Editing a minibinder against the molybdopterin synthase sulfur carrier subunit

Target, the molybdopterin synthase sulfur carrier subunit: MPKVTVRYWAAAKAAAGVAEEPYDADTLADALAAVRARHPGELTRVLQRCSFLVDGDPVGTRAHETVRLAEGGTVEVLPPFAGG

Starting minibinder, 94 residues: GLNDVYKIDPDNMTERSFRIIEAIVKDMERRADRYGLSDDARRGIAYAKGDAKSLYKVWKAGPKSRRARNLAIHQVFTYKELIAVVLAEVRARQ

The two are predicted to dock like this:
């Protein structure tokens, strides 16, 4: 399985308690499932509203199970700003 | 002022872009103190401050990278949203 770095921003960073952490996962869906398993509380709630970059590219509307991860790759977890 | 956010081109970030972001965050912090803004607004400002530092590190590592550009686009949009919230709370307290 590829080793990837998941990096958290804004509310996701606060909920995770760290700026980033490593995961072993083949797809974005698998990585996010592992994130939810490690962080079952607030971060799991925040993730429901997040968008993601994989290796710098927006995931957009792609099904997360179809988004393959690369060894040494990155996942940016980008919550929307809670406002108005 | 806070309108300086519109001087930032997230597709072409520069050292000046980050100085503008820093100034905007400081302005929002001052307004939060002066007007007693909500805990949610203060939390958003704190996130913006930390995220600005993270964005700068990513940008310095690869100023022309797609990762830096796409993160800057997202972050500048987030700053505009936060500014709108801050200004609405200031207006409500005047």
């Amino acid at each position: 399985m590829p080793k990837v770095t998941v990096r958290y921003w804004a509310a996701a960073k606060a909920a995770a308690g760290v700026a980033e952490e490593p995961y072993d996962a083949d797809t974005l869906a698998d990585a996010l499932a592992a994130v939810r398993a490690r962080h079952p509380g607030e971060l799991t709630r925040v993730l429901q509203r997040c968008s993601f970059l994989v290796d710098g590219d927006p995931v957009g509307t792609r099904a997360h199970e179809t988004v393959r991860l690369a060894e040494g790759g990155t996942v940016e977890v980008l919550p929307p700003f809670a406002g108005g | 002022g806070l309108n300086d956010v519109y001087k930032i081109d997230p597709d072409n970030m520069t050292e000046r872009s980050f100085r503008i972001i820093e100034a905007i965050v400081k302005d929002m912090e001052r307004r939060a103190d002066r007007y007693g803004l909500s805990d949610d607004a203060r939390r958003g400002i704190a996130y913006a401050k930390g995220d600005a530092k993270s964005l700068y590190k990513v940008w310095k590592a690869g100023p022309k990278s797609r990762r830096a550009r796409n993160l800057a686009i997202h972050q500048v949009f987030t700053y505009k949203e936060l500014i709108a919230v801050v200004l609405a709370e200031v207006r409500a307290r005047q």

The site on the target combined a strand surface (R7, W9, L53, E76, L78), a helix and its adjoining loop (A10, A11, K13, A14), and the loops D55 to P58 and P79 to A82. The binder met it with helix 3, which lay along the stretch from target W9 to A14, and helix 4, which ran from target D57 across the strands to F81. All structures and binding effects described here were computed, not measured.

Each mutant was made from, and compared with, the best design so far, called the reference. At first this was the starting design.

The R66->Y/N70->V mutant was predicted to bind far less strongly than the reference. In helix 4, binder R66 had formed a salt bridge with target D57, while N70 had rested on target L53 and hydrogen-bonded to the backbone of G56. The mutant could not be placed reliably, but tyrosine has no positive charge and valine no polar group, so both polar links were presumably lost.

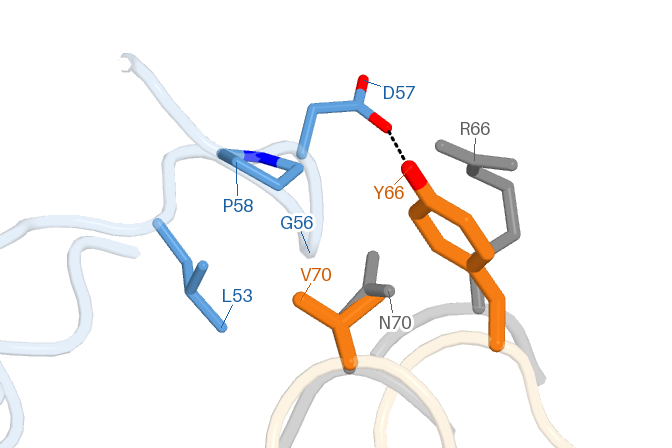
R66->Y/N70->V near target L53, G56, D57 and P58, with old side chains gray, new ones orange and target residues blue. In every panel, a dashed line is a polar contact in that particular model; some don't hold up in repeat predictions, and the text doesn't count them.

With G44->I/N70->M in place, the binder was predicted to fall far short of the reference. Binder G44 had only grazed target F81. No dependable pose emerged; isoleucine may have crowded that spot, and methionine could not have reproduced the asparagine's hydrogen bond to target G56.

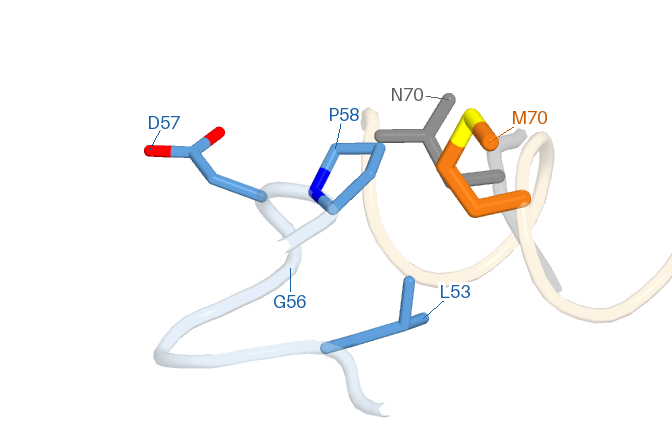
N70->M near target L53, G56, D57 and P58.

The modelled interaction between the target and the D51->W/N70->I mutant suffered greatly. Binder D51 had packed against target W9 and A10, hydrogen-bonded to the A10 backbone and paired with K13. The binder now sat differently, its tryptophan touching target A10 and F81 and bonding to the P79 backbone, its isoleucine lying on target W9, L53 and E76. The added hydrophobic surface apparently did not make up for the original polar anchors.

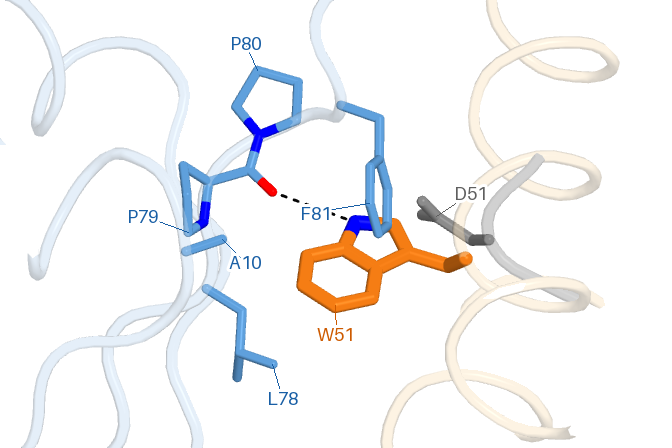
D51->W near target A10, P79 and F81, with the old binder laid onto the new pose.

There was reason to expect that S54->Y/E81->L made binding much weaker. Like the serine, binder Y54 touched target W9, and it added packing on R7 and hydrogen bonds to R7 and E20. Binder L81 lay against target F81, as the glutamate had. These contacts did not explain the loss.

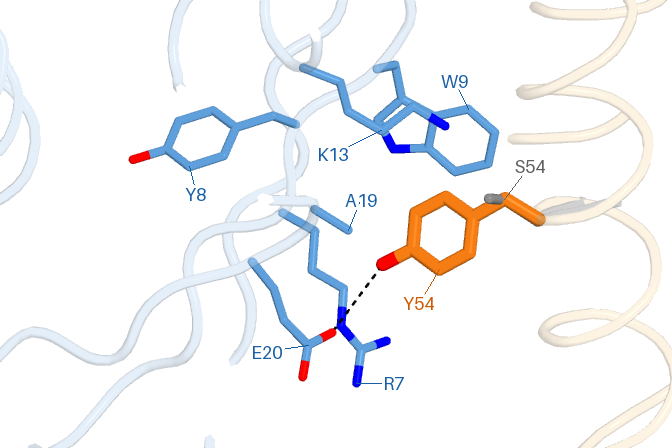
S54->Y near target R7, W9, K13 and E20.

The D51->L/L82->V mutant was expected to bind much less strongly. Its position on the target was uncertain. Leucine resembles aspartate in shape but could supply neither the hydrogen bond to target A10 nor the salt bridge with K13. Valine also shortened a side chain that had reached target F81.

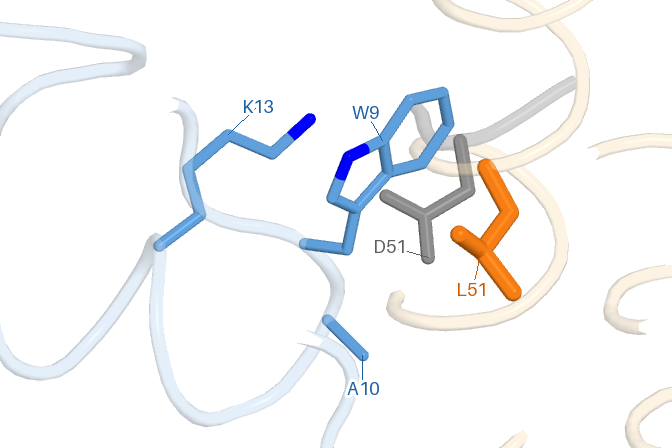
D51->L near target W9, A10 and K13, with the mutant laid onto the earlier design's pose.

With N70->W/H74->M, the binder's computed performance was far below the reference. Binder N70 had sat by target L53 and G56, and H74 against target L78. The new side chains could not be located with confidence, though tryptophan may have been a poor fit where a compact amide had met the target backbone.

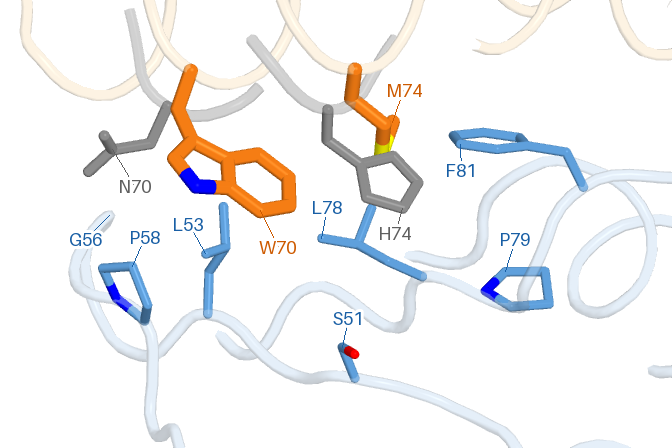
N70->W/H74->M near target L53, G56, L78 and P79.

The predicted interaction with the E81->M/L82->K mutant deteriorated sharply. Both original binder residues had leaned on target F81, and the mutant gave no trustworthy pose. A charged lysine may have been a poor substitute for leucine beside that ring, although the methionine could also have contributed.

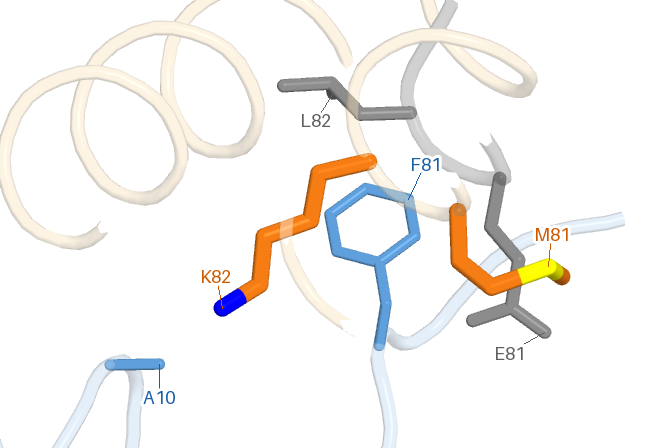
E81->M/L82->K near target A10 and F81, with the mutant laid onto the earlier design's pose.

D51->L/R66->N was expected to make binding far weaker. The edits removed the binder's charged partners for target K13 and D57, along with the group that hydrogen-bonded to target A10. No reliable complex resulted, plausibly because both helices lost a polar anchor at once.

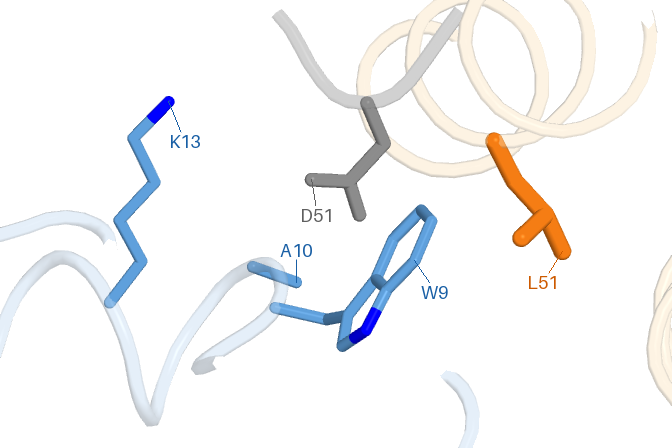
D51->L near target W9, A10 and K13.

The K26->E/G44->K mutant was predicted to bind about as strongly as the reference, and was not kept. Binder position 26, in helix 2, made no lasting target contact as either lysine or glutamate. Binder K44 settled against target F81, which the glycine had only brushed, so an added contact did not necessarily bring a gain.

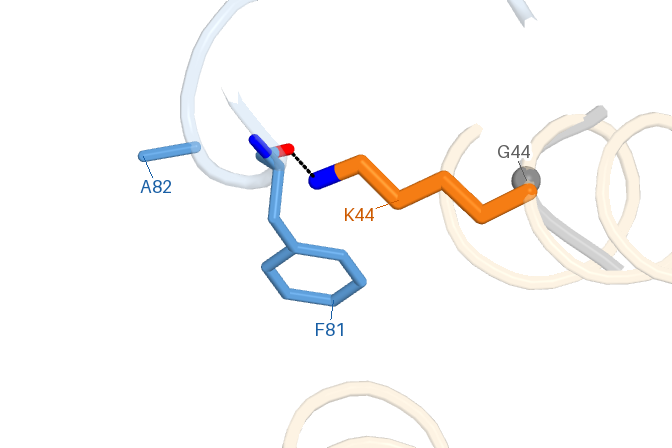
G44->K near target F81 and A82.

With L71->I/H74->L in place, the binder was predicted to underperform the reference by a wide margin. Binder L71 had spanned target W9, L53, E76 and L78, whereas isoleucine reached only W9 and E76. Binder L74 scarcely met target L78, where the histidine had packed. Binder V58 gained contact with target W9, but thinner coverage of the strands seemed to matter more.

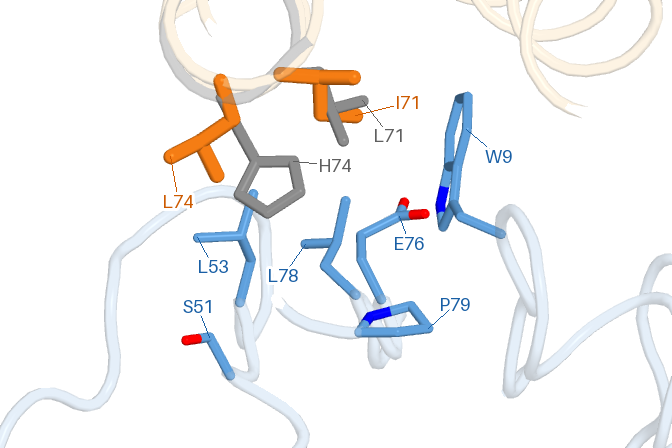
L71->I/H74->L near target W9, L53, E76 and L78.

The computed interaction between the target and the L55->P/L82->V mutant suffered heavily. Binder L55 had touched target W9, and L82 target F81. With no credible pose to inspect, likely causes were distortion of helix 3 by proline, which lacks a backbone amide hydrogen, and the shorter reach of valine.

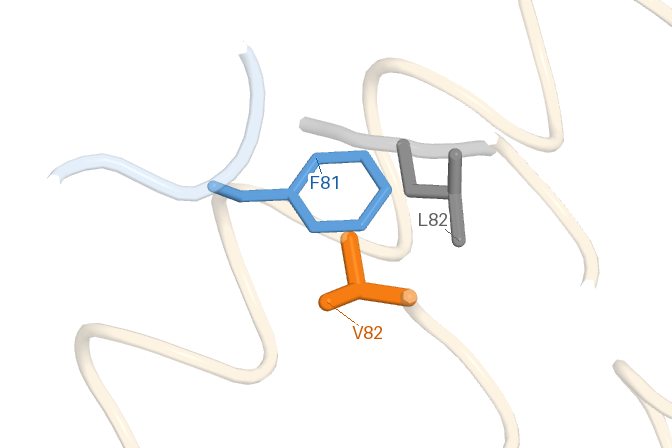
L82->V near target F81.

There was reason to expect that S54->D/F77->A made binding stronger, and this mutant became the reference. Binder D54 kept the serine's contact with target W9 and took over the salt bridge to target K13 from binder D51. Position 77 had no stable contact before or after. Binder R67 and N70 gained packing on target R7 and P58 respectively, while binder L55 and Q75 left target W9. An acid at 54 may have been better placed for the lysine, but neither edit was tested alone.

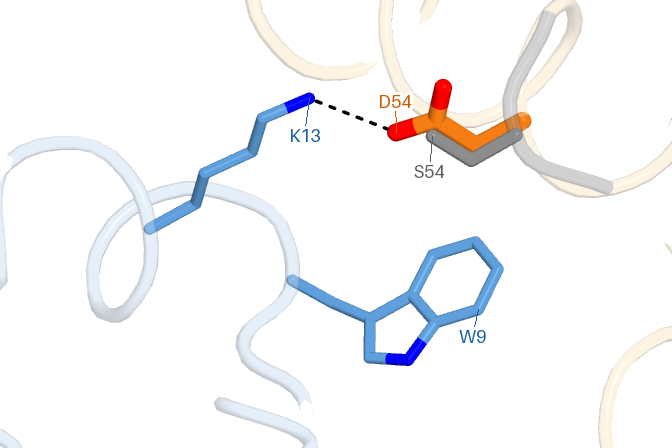
S54->D near target W9 and K13.

The S17->D/D33->E mutant was expected to bind about as strongly as the new reference, and was not carried forward. Both positions lay in binder helix 2 and had no persistent contact with the target before or after.

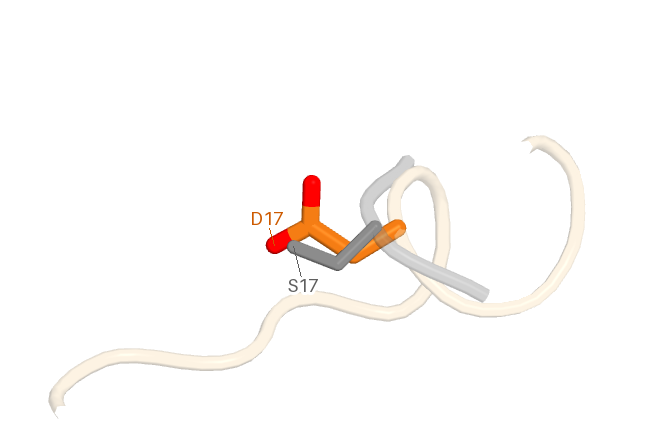
S17->D, with no target residue close enough to be drawn.

With Y47->R/D54->V, the modelled binder trailed far behind the reference. Binder Y47 had covered target A10, A11 and A14, a small nonpolar patch that probably suited a ring better than a charged arginine. Valine removed the acid that had paired with target K13. The mutant had no well-defined pose, and either edit could have been responsible.

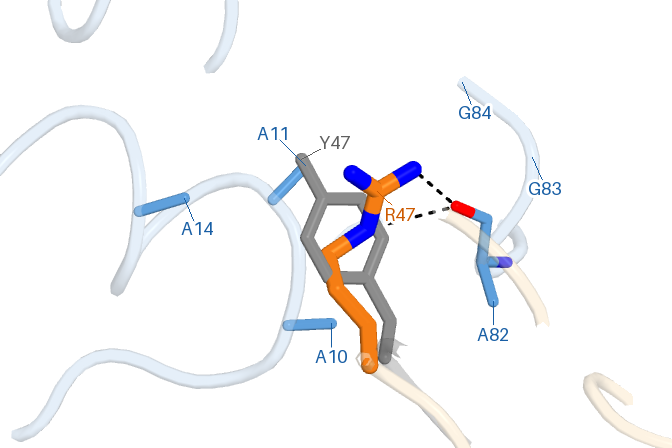
Y47->R near target A10, A11, A14 and A82.

The predicted interaction between the target and the K53->E/T78->S mutant benefited greatly, and both edits entered the reference. Binder position 53 made no steady contact either way. Serine at 78 touched target F81 as threonine had, but binder A48, D51 and Q75 now met that ring too, while V85 let go of it. Removing a methyl group may have let the ring settle between helices 3 and 4. An indirect effect of the charge reversal at 53 could not be excluded.

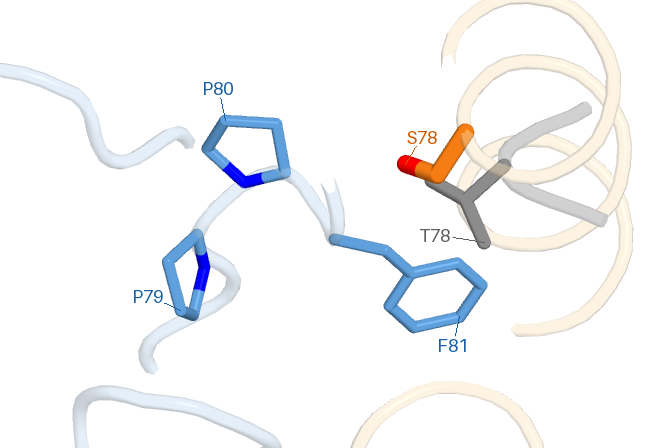
T78->S near target P79, P80 and F81.

Y47->F/S78->T was expected to weaken binding greatly. Phenylalanine covered target A10, A11 and A14 just as tyrosine had. With threonine restored, target F81 still touched position 78 but withdrew from binder A48, D51 and Q75 and returned to V85, even though binder E53 remained. This supported the idea that serine made room for the ring, though losing the tyrosine hydroxyl may also have been costly.

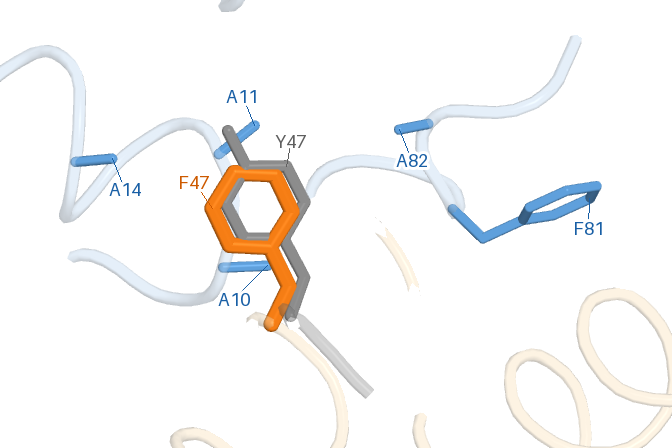
Y47->F near target A10, A11, A14 and F81.

The D51->S/S78->F mutant was predicted to bind less strongly than the reference. Binder S51 only skimmed target W9 and A10, without the aspartate's backbone hydrogen bond or its contact with target F81. Binder F78 lay against target P80 and F81, but the target ring lost binder A48, Q75 and Y79, suggesting that phenylalanine had filled its space. New contacts from binder L55, L71 and E81, to target W9, E76 and F81 respectively, apparently did not compensate.

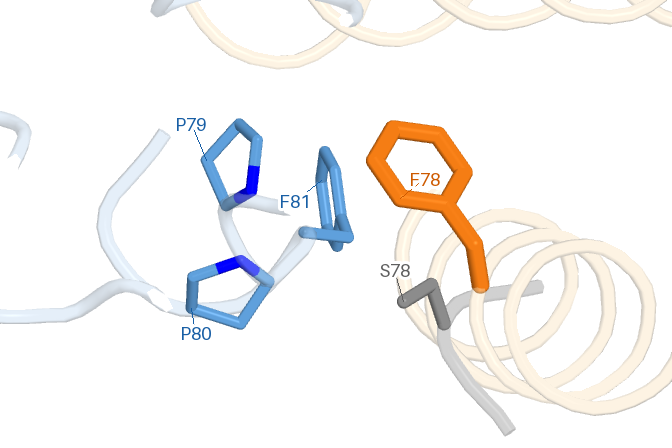
S78->F near target P79, P80 and F81.

With R66->M/N70->R in place, the binder was predicted to underperform the reference. Binder R66 had bonded to target D57 and the D55 backbone, whereas methionine found no regular partner. Binder R70 took up the salt bridge with target D57 and touched G56, but lacked the asparagine's hydrogen bond and its packing on target L53 and P58. Binder D40 gained contacts with target A82 and G83, while binder Y47, L71 and H74 lost their links to target A14, L78 and P79 respectively. Moving the positive charge along the helix thus seemed to preserve the salt bridge at the expense of the surrounding fit.

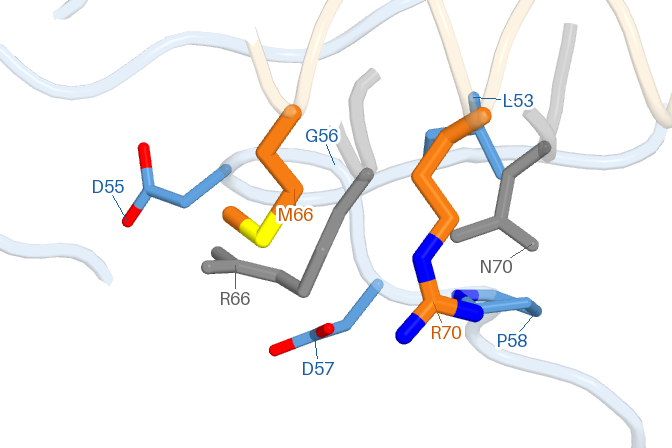
R66->M/N70->R near target L53, D55, G56, D57 and P58.

The best design carried K53->E/S54->D/F77->A/T78->S and was predicted to bind far better than the start, with a confidently modelled interface: GLNDVYKIDPDNMTERSFRIIEAIVKDMERRADRYGLSDDARRGIAYAKGDAEDLYKVWKAGPKSRRARNLAIHQVASYKELIAVVLAEVRARQ

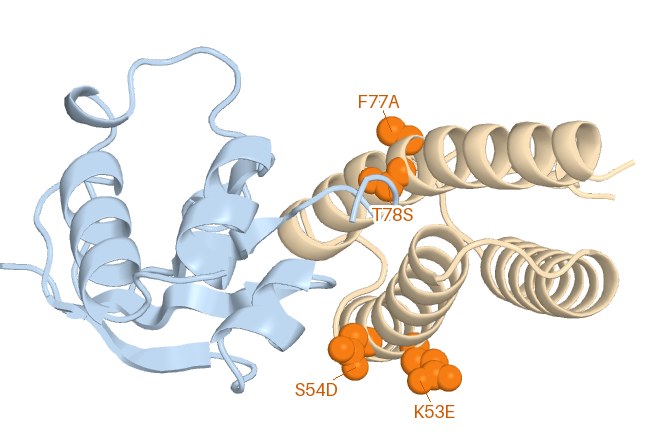
The whole final complex, with the target pale blue, the binder pale orange and side chains that differ from the start as orange spheres.

The predictions favored a binder that cradled target F81, with a small serine at 78 and binder A48, D51, Q75, Y79 and L82 around the ring. They also favored leucine at 71 across target W9, L53 and L78, histidine at 74 against target L78 and the P79 backbone, and tyrosine at 47 over the target's alanine patch. Polar anchors framed this packing: aspartate at 51 for the target A10 backbone, aspartate at 54 for target K13, arginine at 66 for target D57, and asparagine at 70 for the target G56 backbone.

Because the edits came in pairs, each preference was an inference. The predictions argued against trading those anchors for hydrophobic side chains, enlarging binder position 78, replacing the leucines at 71 and 82, or putting proline into helix 3. The edits tried in helix 2, which had no steady contact with the target, appeared to matter little.